# Exploring a nanobody's interface with PhoP

The nanobody covers a patch of two helices and their neighboring loops, where hydrophobic side chains lie among polar and charged ones. This surface belongs to the alkaline phosphatase synthesis transcriptional regulatory protein PhoP from Syntrophus. All structures and effects on binding here are a model's predictions, not measurements.

Target sequence: MTQTGKLILVVDDDPNLRLLLAINLEKAGFKTLEASNGVKALQLLQDHKQDPVPDLIVTDAVMPLLDGYGLIREVRSEPAFSRIPLILLTGNDGGQPVENAIRPDSYQKKPFIFSDLLAKVENLLARV

Starting nanobody: QVQLVESGGSLVQPGGSLRLSCAASGRTLSSYSIGWFRQAPGKEREFVAAIAISIDLTNYADSAKGRFTLSRDNTKNTVYLQMNSLKPDDTAVYYCAARSRKFVPPDSERWDYWGQGTQVTVSS

Here is the predicted structure of the unmutated complex.
């Protein structure tokens, strides 16, 4: 089965990077949703009629209001969302040691080229 | 354990306004999400509105949008539901509920702590 048509939520407070990621993911055959922070990401997840459940979430680590680790905690704690693969974008050397409740499925260190992120997305979506 | 007490329910005319209070004891409300539900006679309990206090994430049922507003007073450990433009269909017992997560789902079974309810009656 192709991964085409899978829905990816992109969460990042940098509007330029957020748009660039969404455009490149759509060129790769994915559908995207965008959120500018963790609170807006939670709002999208709650409104399942207007914002279908994503197949994967890419989130920045540092964001206003609710950061990437806070978002992971809330996603993991909800049965409807707890299995969604999460990629955390970090400016550090691959993230901090964290408890399971806030651990992403993969880290992507900034700066990065899109093909590296795409490979992680495809790998996590292929795990069935 | 947090204990919740609703107050402010009353008889009002259609088009009127009413403010409900949800006061907490035992624990501060700032560590909880607070939701309002209502139940009319013979009907299932229905979601009205909720707020995750620490992040101001809100969720309003379609029937509440534009007419009802959540607010809070941290010094009184209280959440308010301001209800404007009341209709006879708003007649119900209103319940306050709490949970410790930041999602504010409309499903009543996702809420852990409940008050005893306050009656709101809208009739001419």
């Amino acid at each position: 089965m192709t991964q085409t048509g899978k829905l990816i939520l992109v969460v990042d407070d940098d509007p330029n990077l957020r748009l660039l990621l969404a455009i490149n993911l759509e060129k790769a055959g994915f559908k995207t949703l965008e959120a500018s922070n963790g609170v807006k990401a939670l709002q999208l997840l709650q409104d399942h009629k207007q914002d279908p459940v994503p197949d994967l979430i890419v989130t920045d680590a540092v964001m206003p209001l609710l950061d990437g680790y806070g978002l992971i905690r809330e996603v993991r704690s909800e049965p409807a969302f707890s299995r969604i693969p999460l990629i955390l974008l970090t400016g550090n050397d691959g993230g901090q040691p964290v408890e399971n409740a806030i651990r992403p499925d993969s880290y992507q260190k900034k700066p990065f080229i899109f093909s590296d992120l795409l490979a992680k997305v495809e790998n996590l979506l292929a795990r069935v | 354990q947090v204990q919740l007490v609703e107050s402010g329910g009353s008889l009002v005319q259609p088009g009127g306004s009413l403010r409900l209070s949800c006061a907490a004891s035992g624990r501060t409300l700032s560590s909880y999400s607070i939701g309002w539900f209502r139940q009319a006679p013979g009907k299932e309990r229905e979601f009205v509105a909720a707020i995750a206090i620490s992040i101001d994430l809100t969720n309003y049922a379609d029937s509440a949008k534009g007419r009802f507003t959540l607010s809070r007073d941290n010094t009184k450990n209280t959440v308010y539901l301001q209800m404007n433009s009341l209709k006879p269909d708003d007649t119900a017992v209103y319940y306050c509920a709490a949970r410790s997560r930041k999602f504010v789902p409309p499903d009543s079974e996702r809420w852990d702590y409940w008050g005893q309810g306050t009656q709101v009656t809208v009739s001419s």

Numbering runs sequentially along each chain, not by an antibody scheme. All swaps are in the nanobody, whose binding loops are CDR1, CDR2 and CDR3. Each step starts from the best design so far and is compared with it.

## Step 1

Q: What do I53V in CDR2 and K102F and V104L in CDR3 do? I53 has no stable target contact, K102 touches target L66 and salt-bridges to E74, and V104 has a backbone hydrogen bond with target Q46.

A: Predicted affinity rises, and the swaps are kept. F102 trades the salt bridge for contact with target L42, while L104 adds packing against Q46. Binder N59 also reaches Q46, and binder R99 loses its bridge to target E78. Better packing may outweigh the lost charge pairs.

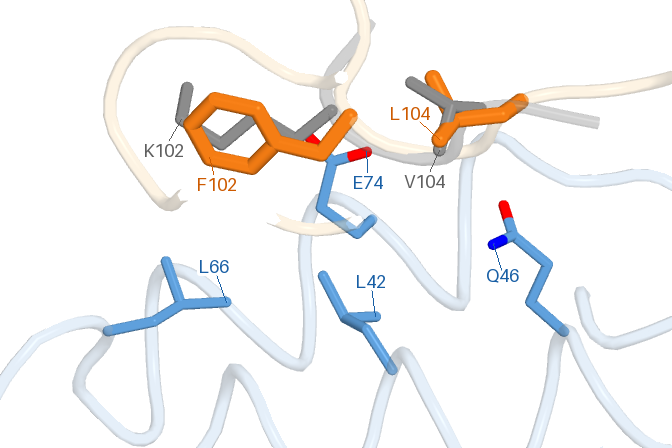
K102F and V104L, old side chains gray and new ones orange, with target L42, Q46, L66 and E74 in blue. Each close-up shows one of several predicted models, with close polar atoms joined by dashes; the description keeps to bonds found in a majority of the models.

## Step 2

Q: How do L57N, R101H and F102H fare? In CDR2, L57 rests against target L42 and Q43. In CDR3, R101 meets target E74 near R73, and F102 covers L42, L66 and E74.

A: The variant is far less likely to bind, by the model, and is dropped. It cannot be placed reliably on the target, perhaps because polar side chains replace hydrophobic ones around target L42.

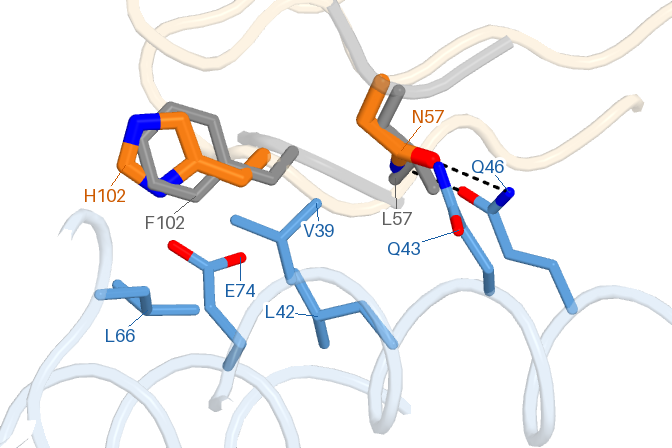
F102H and L57N beside target L42, Q43, L66 and E74.

## Step 3

Q: What about L29V in CDR1, D56G in CDR2 and R101H? Of the old residues, only R101 steadily touches the target, at E74, close to positively charged R73.

A: The set is computed to be favorable and carries forward. H101 only grazes target E74 and S77. Relief of repulsion from R73 may contribute, though no swap is tested alone.

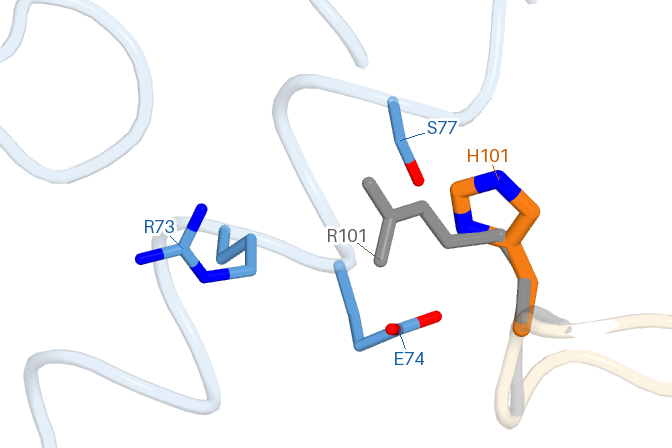
R101H with target R73, E74 and S77.

## Step 4

Q: What follows from I55V, F102V and F103A? I55 in CDR2 touches target V39, and F102 covers L42, L66 and E74. F103 in CDR3 sits among target L42, L45, Q46, E74, E78 and F81.

A: Predicted affinity falls sharply, so the swaps are discarded. No dependable complex emerges. Removing both rings probably leaves too little to fill the hydrophobic surface between the helices.

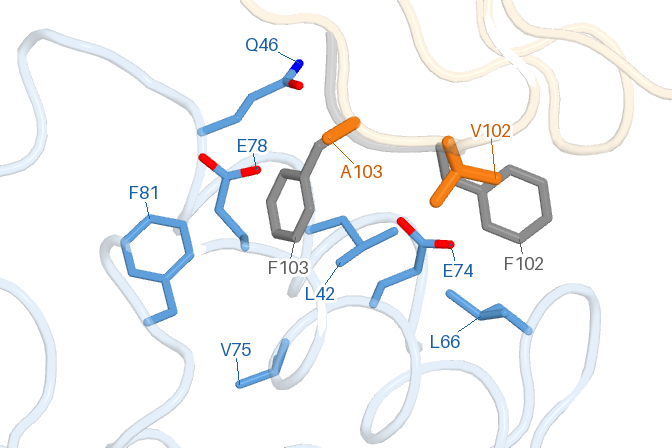
F103A and F102V, laid onto the earlier pose, with target L42, L66, E74 and F81.

## Step 5

Q: What does R99K do alone? This CDR3 arginine now has no lasting contact with the target.

A: It is expected to help, and it stays. K99 makes no steady contact either, but binder H101 now lies against target R73 and E74 and hydrogen-bonds to E74. Backbone hydrogen bonds from binder T58 to target Q43 and binder F103 to target E74 disappear. The benefit seems indirect, perhaps through a resettled loop.

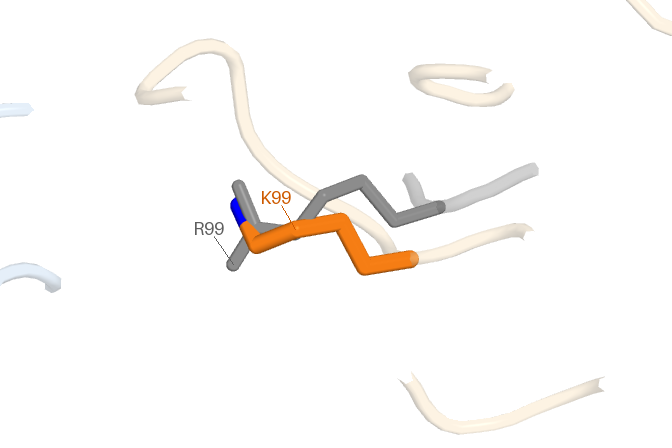
R99K, with no target residue near enough to draw.

## Step 6

Q: How does the design respond to L57V, H101N and L104I? L57 touches target Q43, H101 meets R73, E74 and S77, and L104 has a backbone hydrogen bond with Q46.

A: The model finds it much less likely to bind, and the swaps are dropped. V57 and I104 keep those contacts, but N101 only brushes target E74 and S77. Binder T58 moves its hydrogen bond from target Q46 to Q43, while F102 loses target L66 and F103 loses Q46. These small losses may add up.

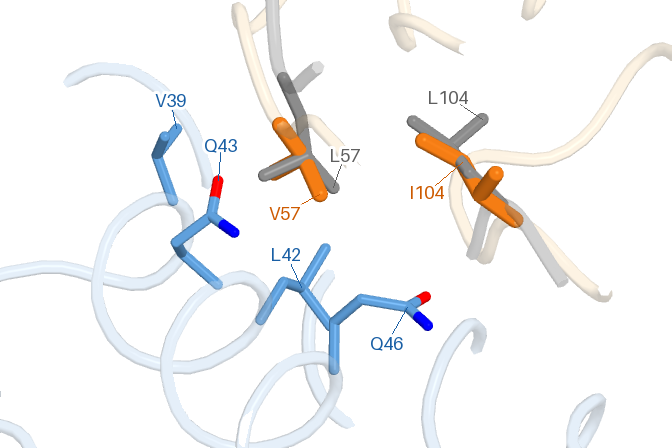
L57V and L104I near target V39, L42, Q43 and Q46.

## Step 7

Q: What happens with I55R, F103R and P105L? I55 touches target V39, F103 occupies the pocket between the helices, and P105 in CDR3 grazes target K49.

A: They are computed to be strongly unfavorable and are left behind. The model finds no trustworthy placement. Burying a charge at position 103 is a plausible cause.

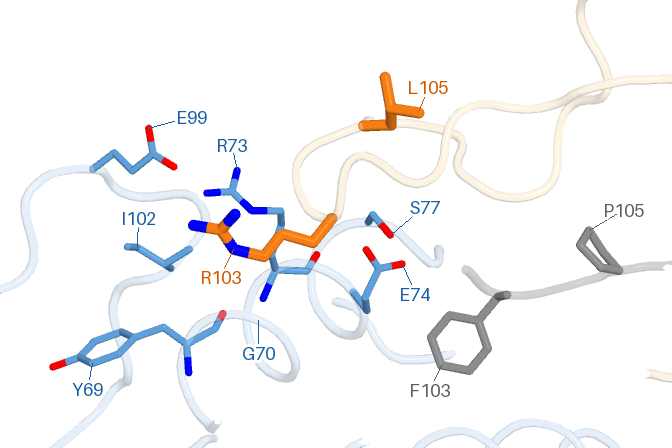
F103R and P105L, laid onto the earlier pose, with target Y69, R73, E74 and S77.

## Step 8

Q: What is the effect of H101R, F102L and R110T? H101 hydrogen-bonds to target E74, and F102 covers L42, L66 and E74. R110 in CDR3 salt-bridges to target E78, near K49.

A: Predicted affinity falls steeply, and none is kept. R101 bridges to target E74 but brings its charge close to R73. L102 retains the ring's partners, while T110 loses E78. Repulsion and the missing E78 bridge may both matter.

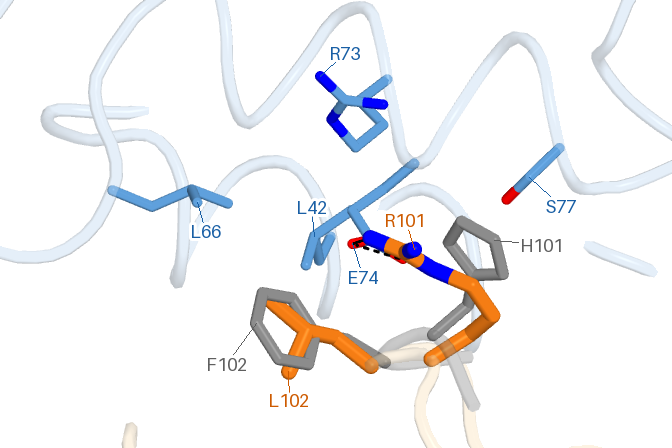
F102L and H101R with target L42, L66, R73 and E74.

## Step 9

Q: Where do I55W, H101R and R110W lead? I55 touches target V39, H101 meets R73, E74 and S77, and R110 pairs with E78.

A: They are expected to hurt greatly and are set aside. The nanobody shifts: W55 extends to target L42, L66 and E74, R101 moves toward E78 and P79, and W110 hardly reaches E78. Binder F102 loses target L66 and its hydrogen bond to E74. The bulky W55 may displace F102, at a cost that new contacts do not repay.

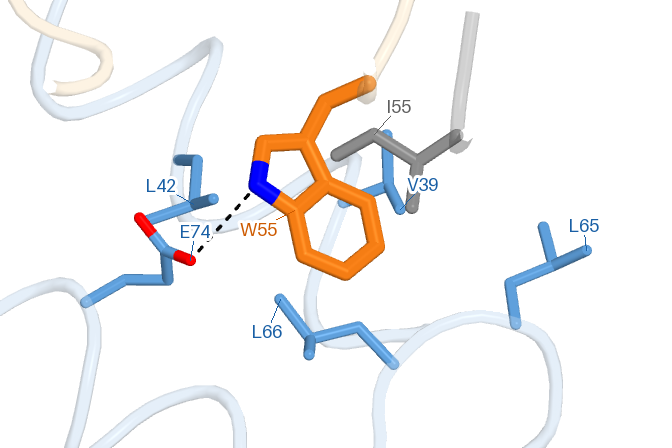
I55W among target V39, L42, L65, L66 and E74.

## Step 10

Q: What comes of T58S, F103Y and P105K? T58 in CDR2 has a backbone hydrogen bond with target Q46, F103 fills the pocket, and P105 skims target K49.

A: Binding becomes far less likely, by the model, so the swaps go. The complex is too uncertain to read. Tyrosine's hydroxyl may suit the pocket poorly, or K105 may repel target K49.

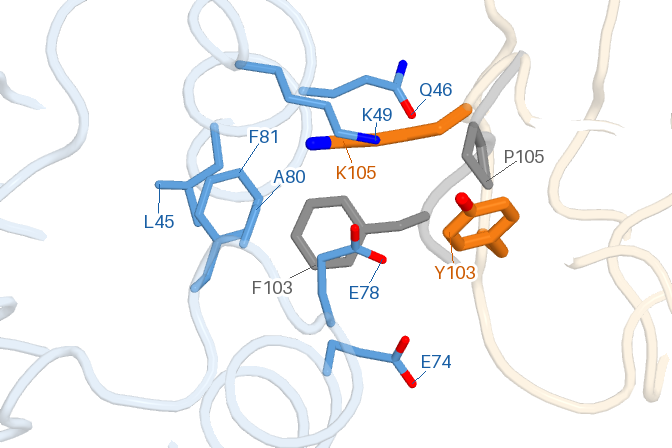
F103Y and P105K, laid onto the earlier pose, with target L45, K49, E78 and F81.

## Step 11

Q: How about L57V, P105R and R110Y? L57 touches target Q43, P105 skims K49, and R110 bridges to E78.

A: The combination is computed to be highly unfavorable and is dropped. V57 touches target V39 instead, and R105 takes over the E78 bridge. Binder T58 and H101 lose their hydrogen bonds to the target, suggesting that a relocated bridge cannot make up for disturbed neighbors.

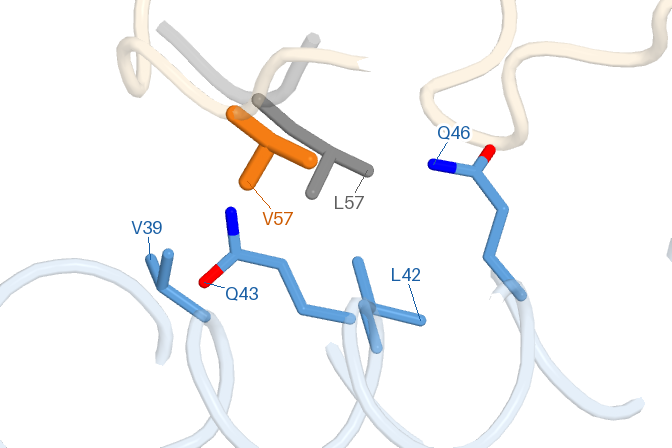
L57V beside target V39, L42, Q43 and Q46.

## Step 12

Q: What do I55V, L57F and F103K change? I55 and L57 touch target V39 and Q43 respectively, and F103 sits in the pocket.

A: There is a large fall in predicted affinity, and the set is discarded. No reliable arrangement is found. Lysine's charge probably fits badly beside target L42, L45 and F81, though the other swaps may contribute.

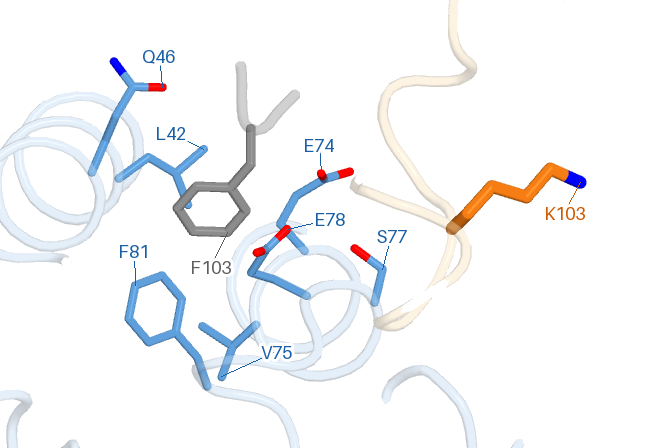
F103K, laid onto the earlier pose, with target L42, E74, E78 and F81.

## Step 13

Q: What does F103L do by itself? The ring contacts target L42, L45, Q46, E74, E78 and F81.

A: It is expected to hurt badly, so F103 stays. Leucine loses target L45 and Q46. Hydrophobicity alone seems insufficient here without the ring's reach and flat shape.

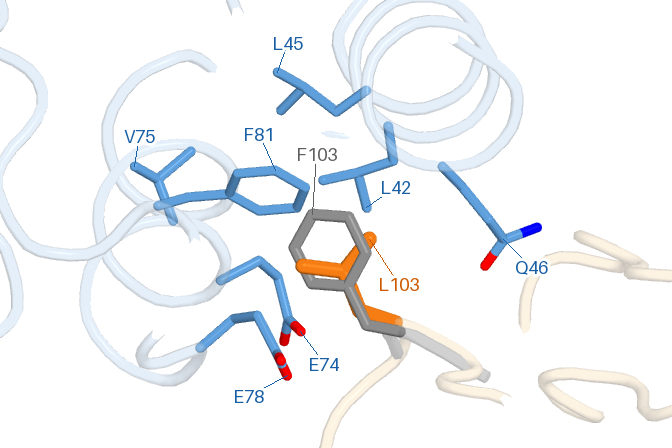
F103L with target L42, L45, Q46 and F81.

## Step 14

Q: How do T28S in CDR1, I55V in CDR2 and S100E in CDR3 fare? I55 touches target V39, while T28 and S100 have no stable target partner.

A: The design is more likely to bind, by the model, and becomes the best design so far. V55 still meets target V39, and S28 and E100 gain no partners. The contacts do not explain the improvement.

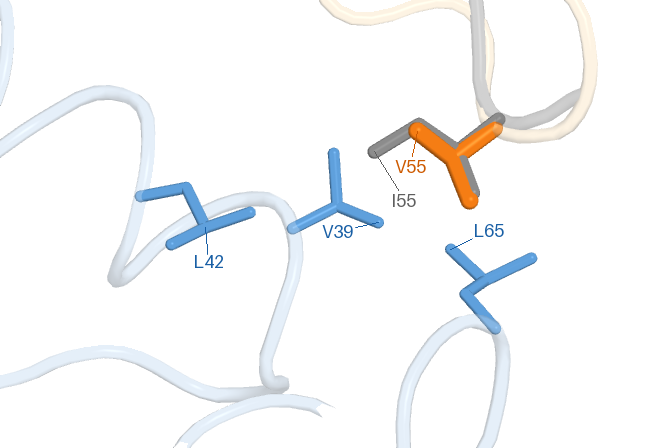
I55V near target V39, L42 and L65.

## Step 15

Q: What happens when R110E reverses a charge? R110 forms a salt bridge with target E78.

A: Predicted affinity falls, and R110 is retained. E110 has no steady target contact. Since glutamate cannot pair with another negative charge, the lost bridge is the likely reason.

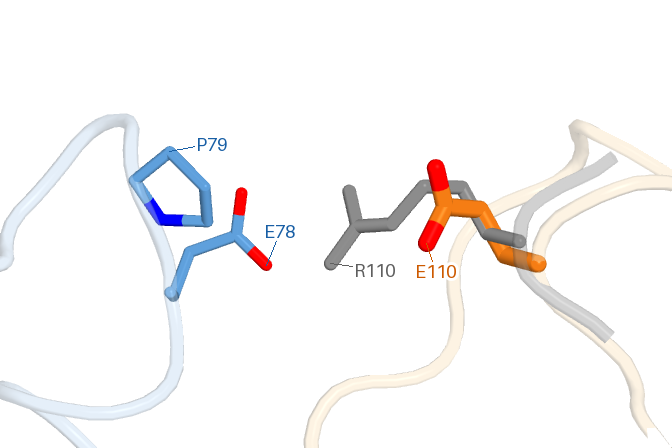
R110E with target E78 and P79.

## Step 16

Q: What results from H101G, F102L and D107T, all in CDR3? H101 meets target R73, E74 and S77, F102 covers L42, L66 and E74, and D107 has no lasting contact.

A: The swaps are computed to be unfavorable and are not kept. G101 scarcely reaches target E74, L102 keeps the same partners, and T107 gains none. Losing histidine's packing and hydrogen bond may explain the decline.

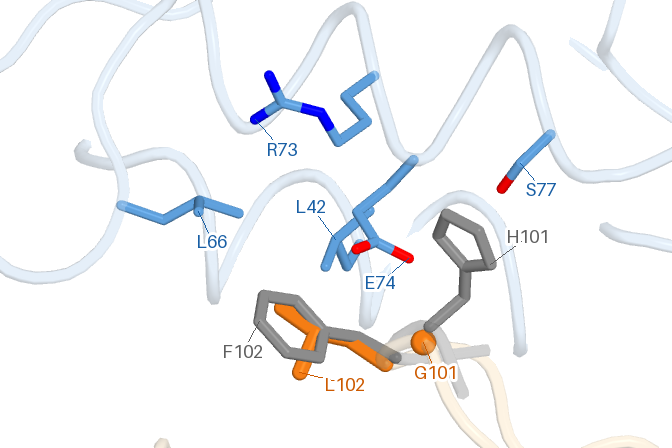
F102L and H101G with target L42, L66, R73, E74 and S77.

## Step 17

Q: How does F103L fare with S28, V55 and E100 now in the binder? F103 still contacts target L42, L45, Q46, E74, E78 and F81.

A: It is expected to hurt and is dropped. L103 loses target L45, Q46 and E74, although binder R110 gains contact with target P79. Leucine again appears to underfill the pocket.

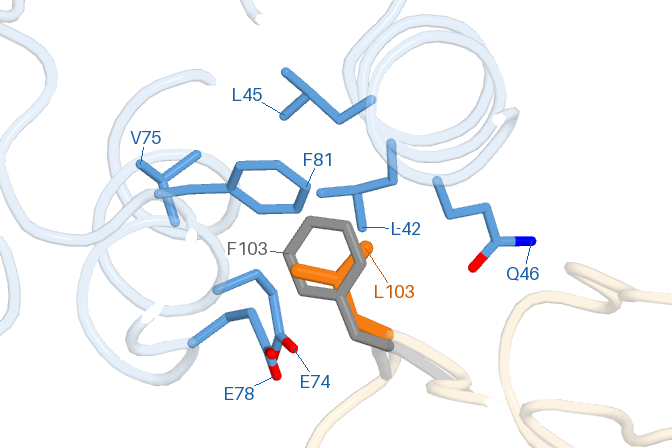
F103L among target L42, L45, Q46, E74, E78 and F81.

## The resulting design and what the target wants

The best design overall comes from step 14. It carries T28S, L29V, I53V, I55V, D56G, R99K, S100E, R101H, K102F and V104L. The model is confident of its interface and finds it far more likely to bind than the starting nanobody.

Final sequence: QVQLVESGGSLVQPGGSLRLSCAASGRSVSSYSIGWFRQAPGKEREFVAAIAVSVGLTNYADSAKGRFTLSRDNTKNTVYLQMNSLKPDDTAVYYCAAKEHFFLPPDSERWDYWGQGTQVTVSS

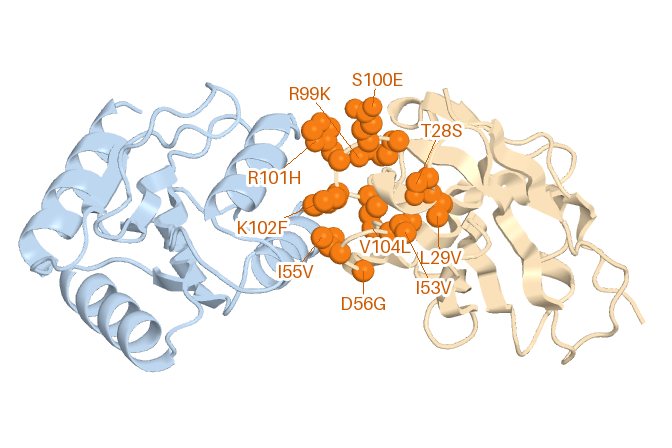
The whole final complex, target pale blue and binder pale orange, with side chains that differ from the start as orange spheres.

The predictions favor a CDR3 built around F103, whose ring fills the pocket lined by target L42, L45 and F81. Even leucine falls short there. They also favor R110, pairing with target E78. Single swaps support both preferences.

With less certainty, because these swaps came in groups, they favor an aromatic F102 over target L42 and L66, and H101 hydrogen-bonding to target E74 without arginine's positive charge beside R73. In CDR2, modest hydrophobic side chains at 55 and 57 cover target V39, L42 and Q43. Binder T58, N59 and L104 hold target Q46, largely through backbone hydrogen bonds. Lysine is preferred to arginine at binder position 99, apparently through an indirect effect.

The predictions argue against smaller, polar or charged replacements for F103 and against giving up the R110 bridge. More tentatively, they discourage polar residues at 57 and 102 and bulky ones at 55.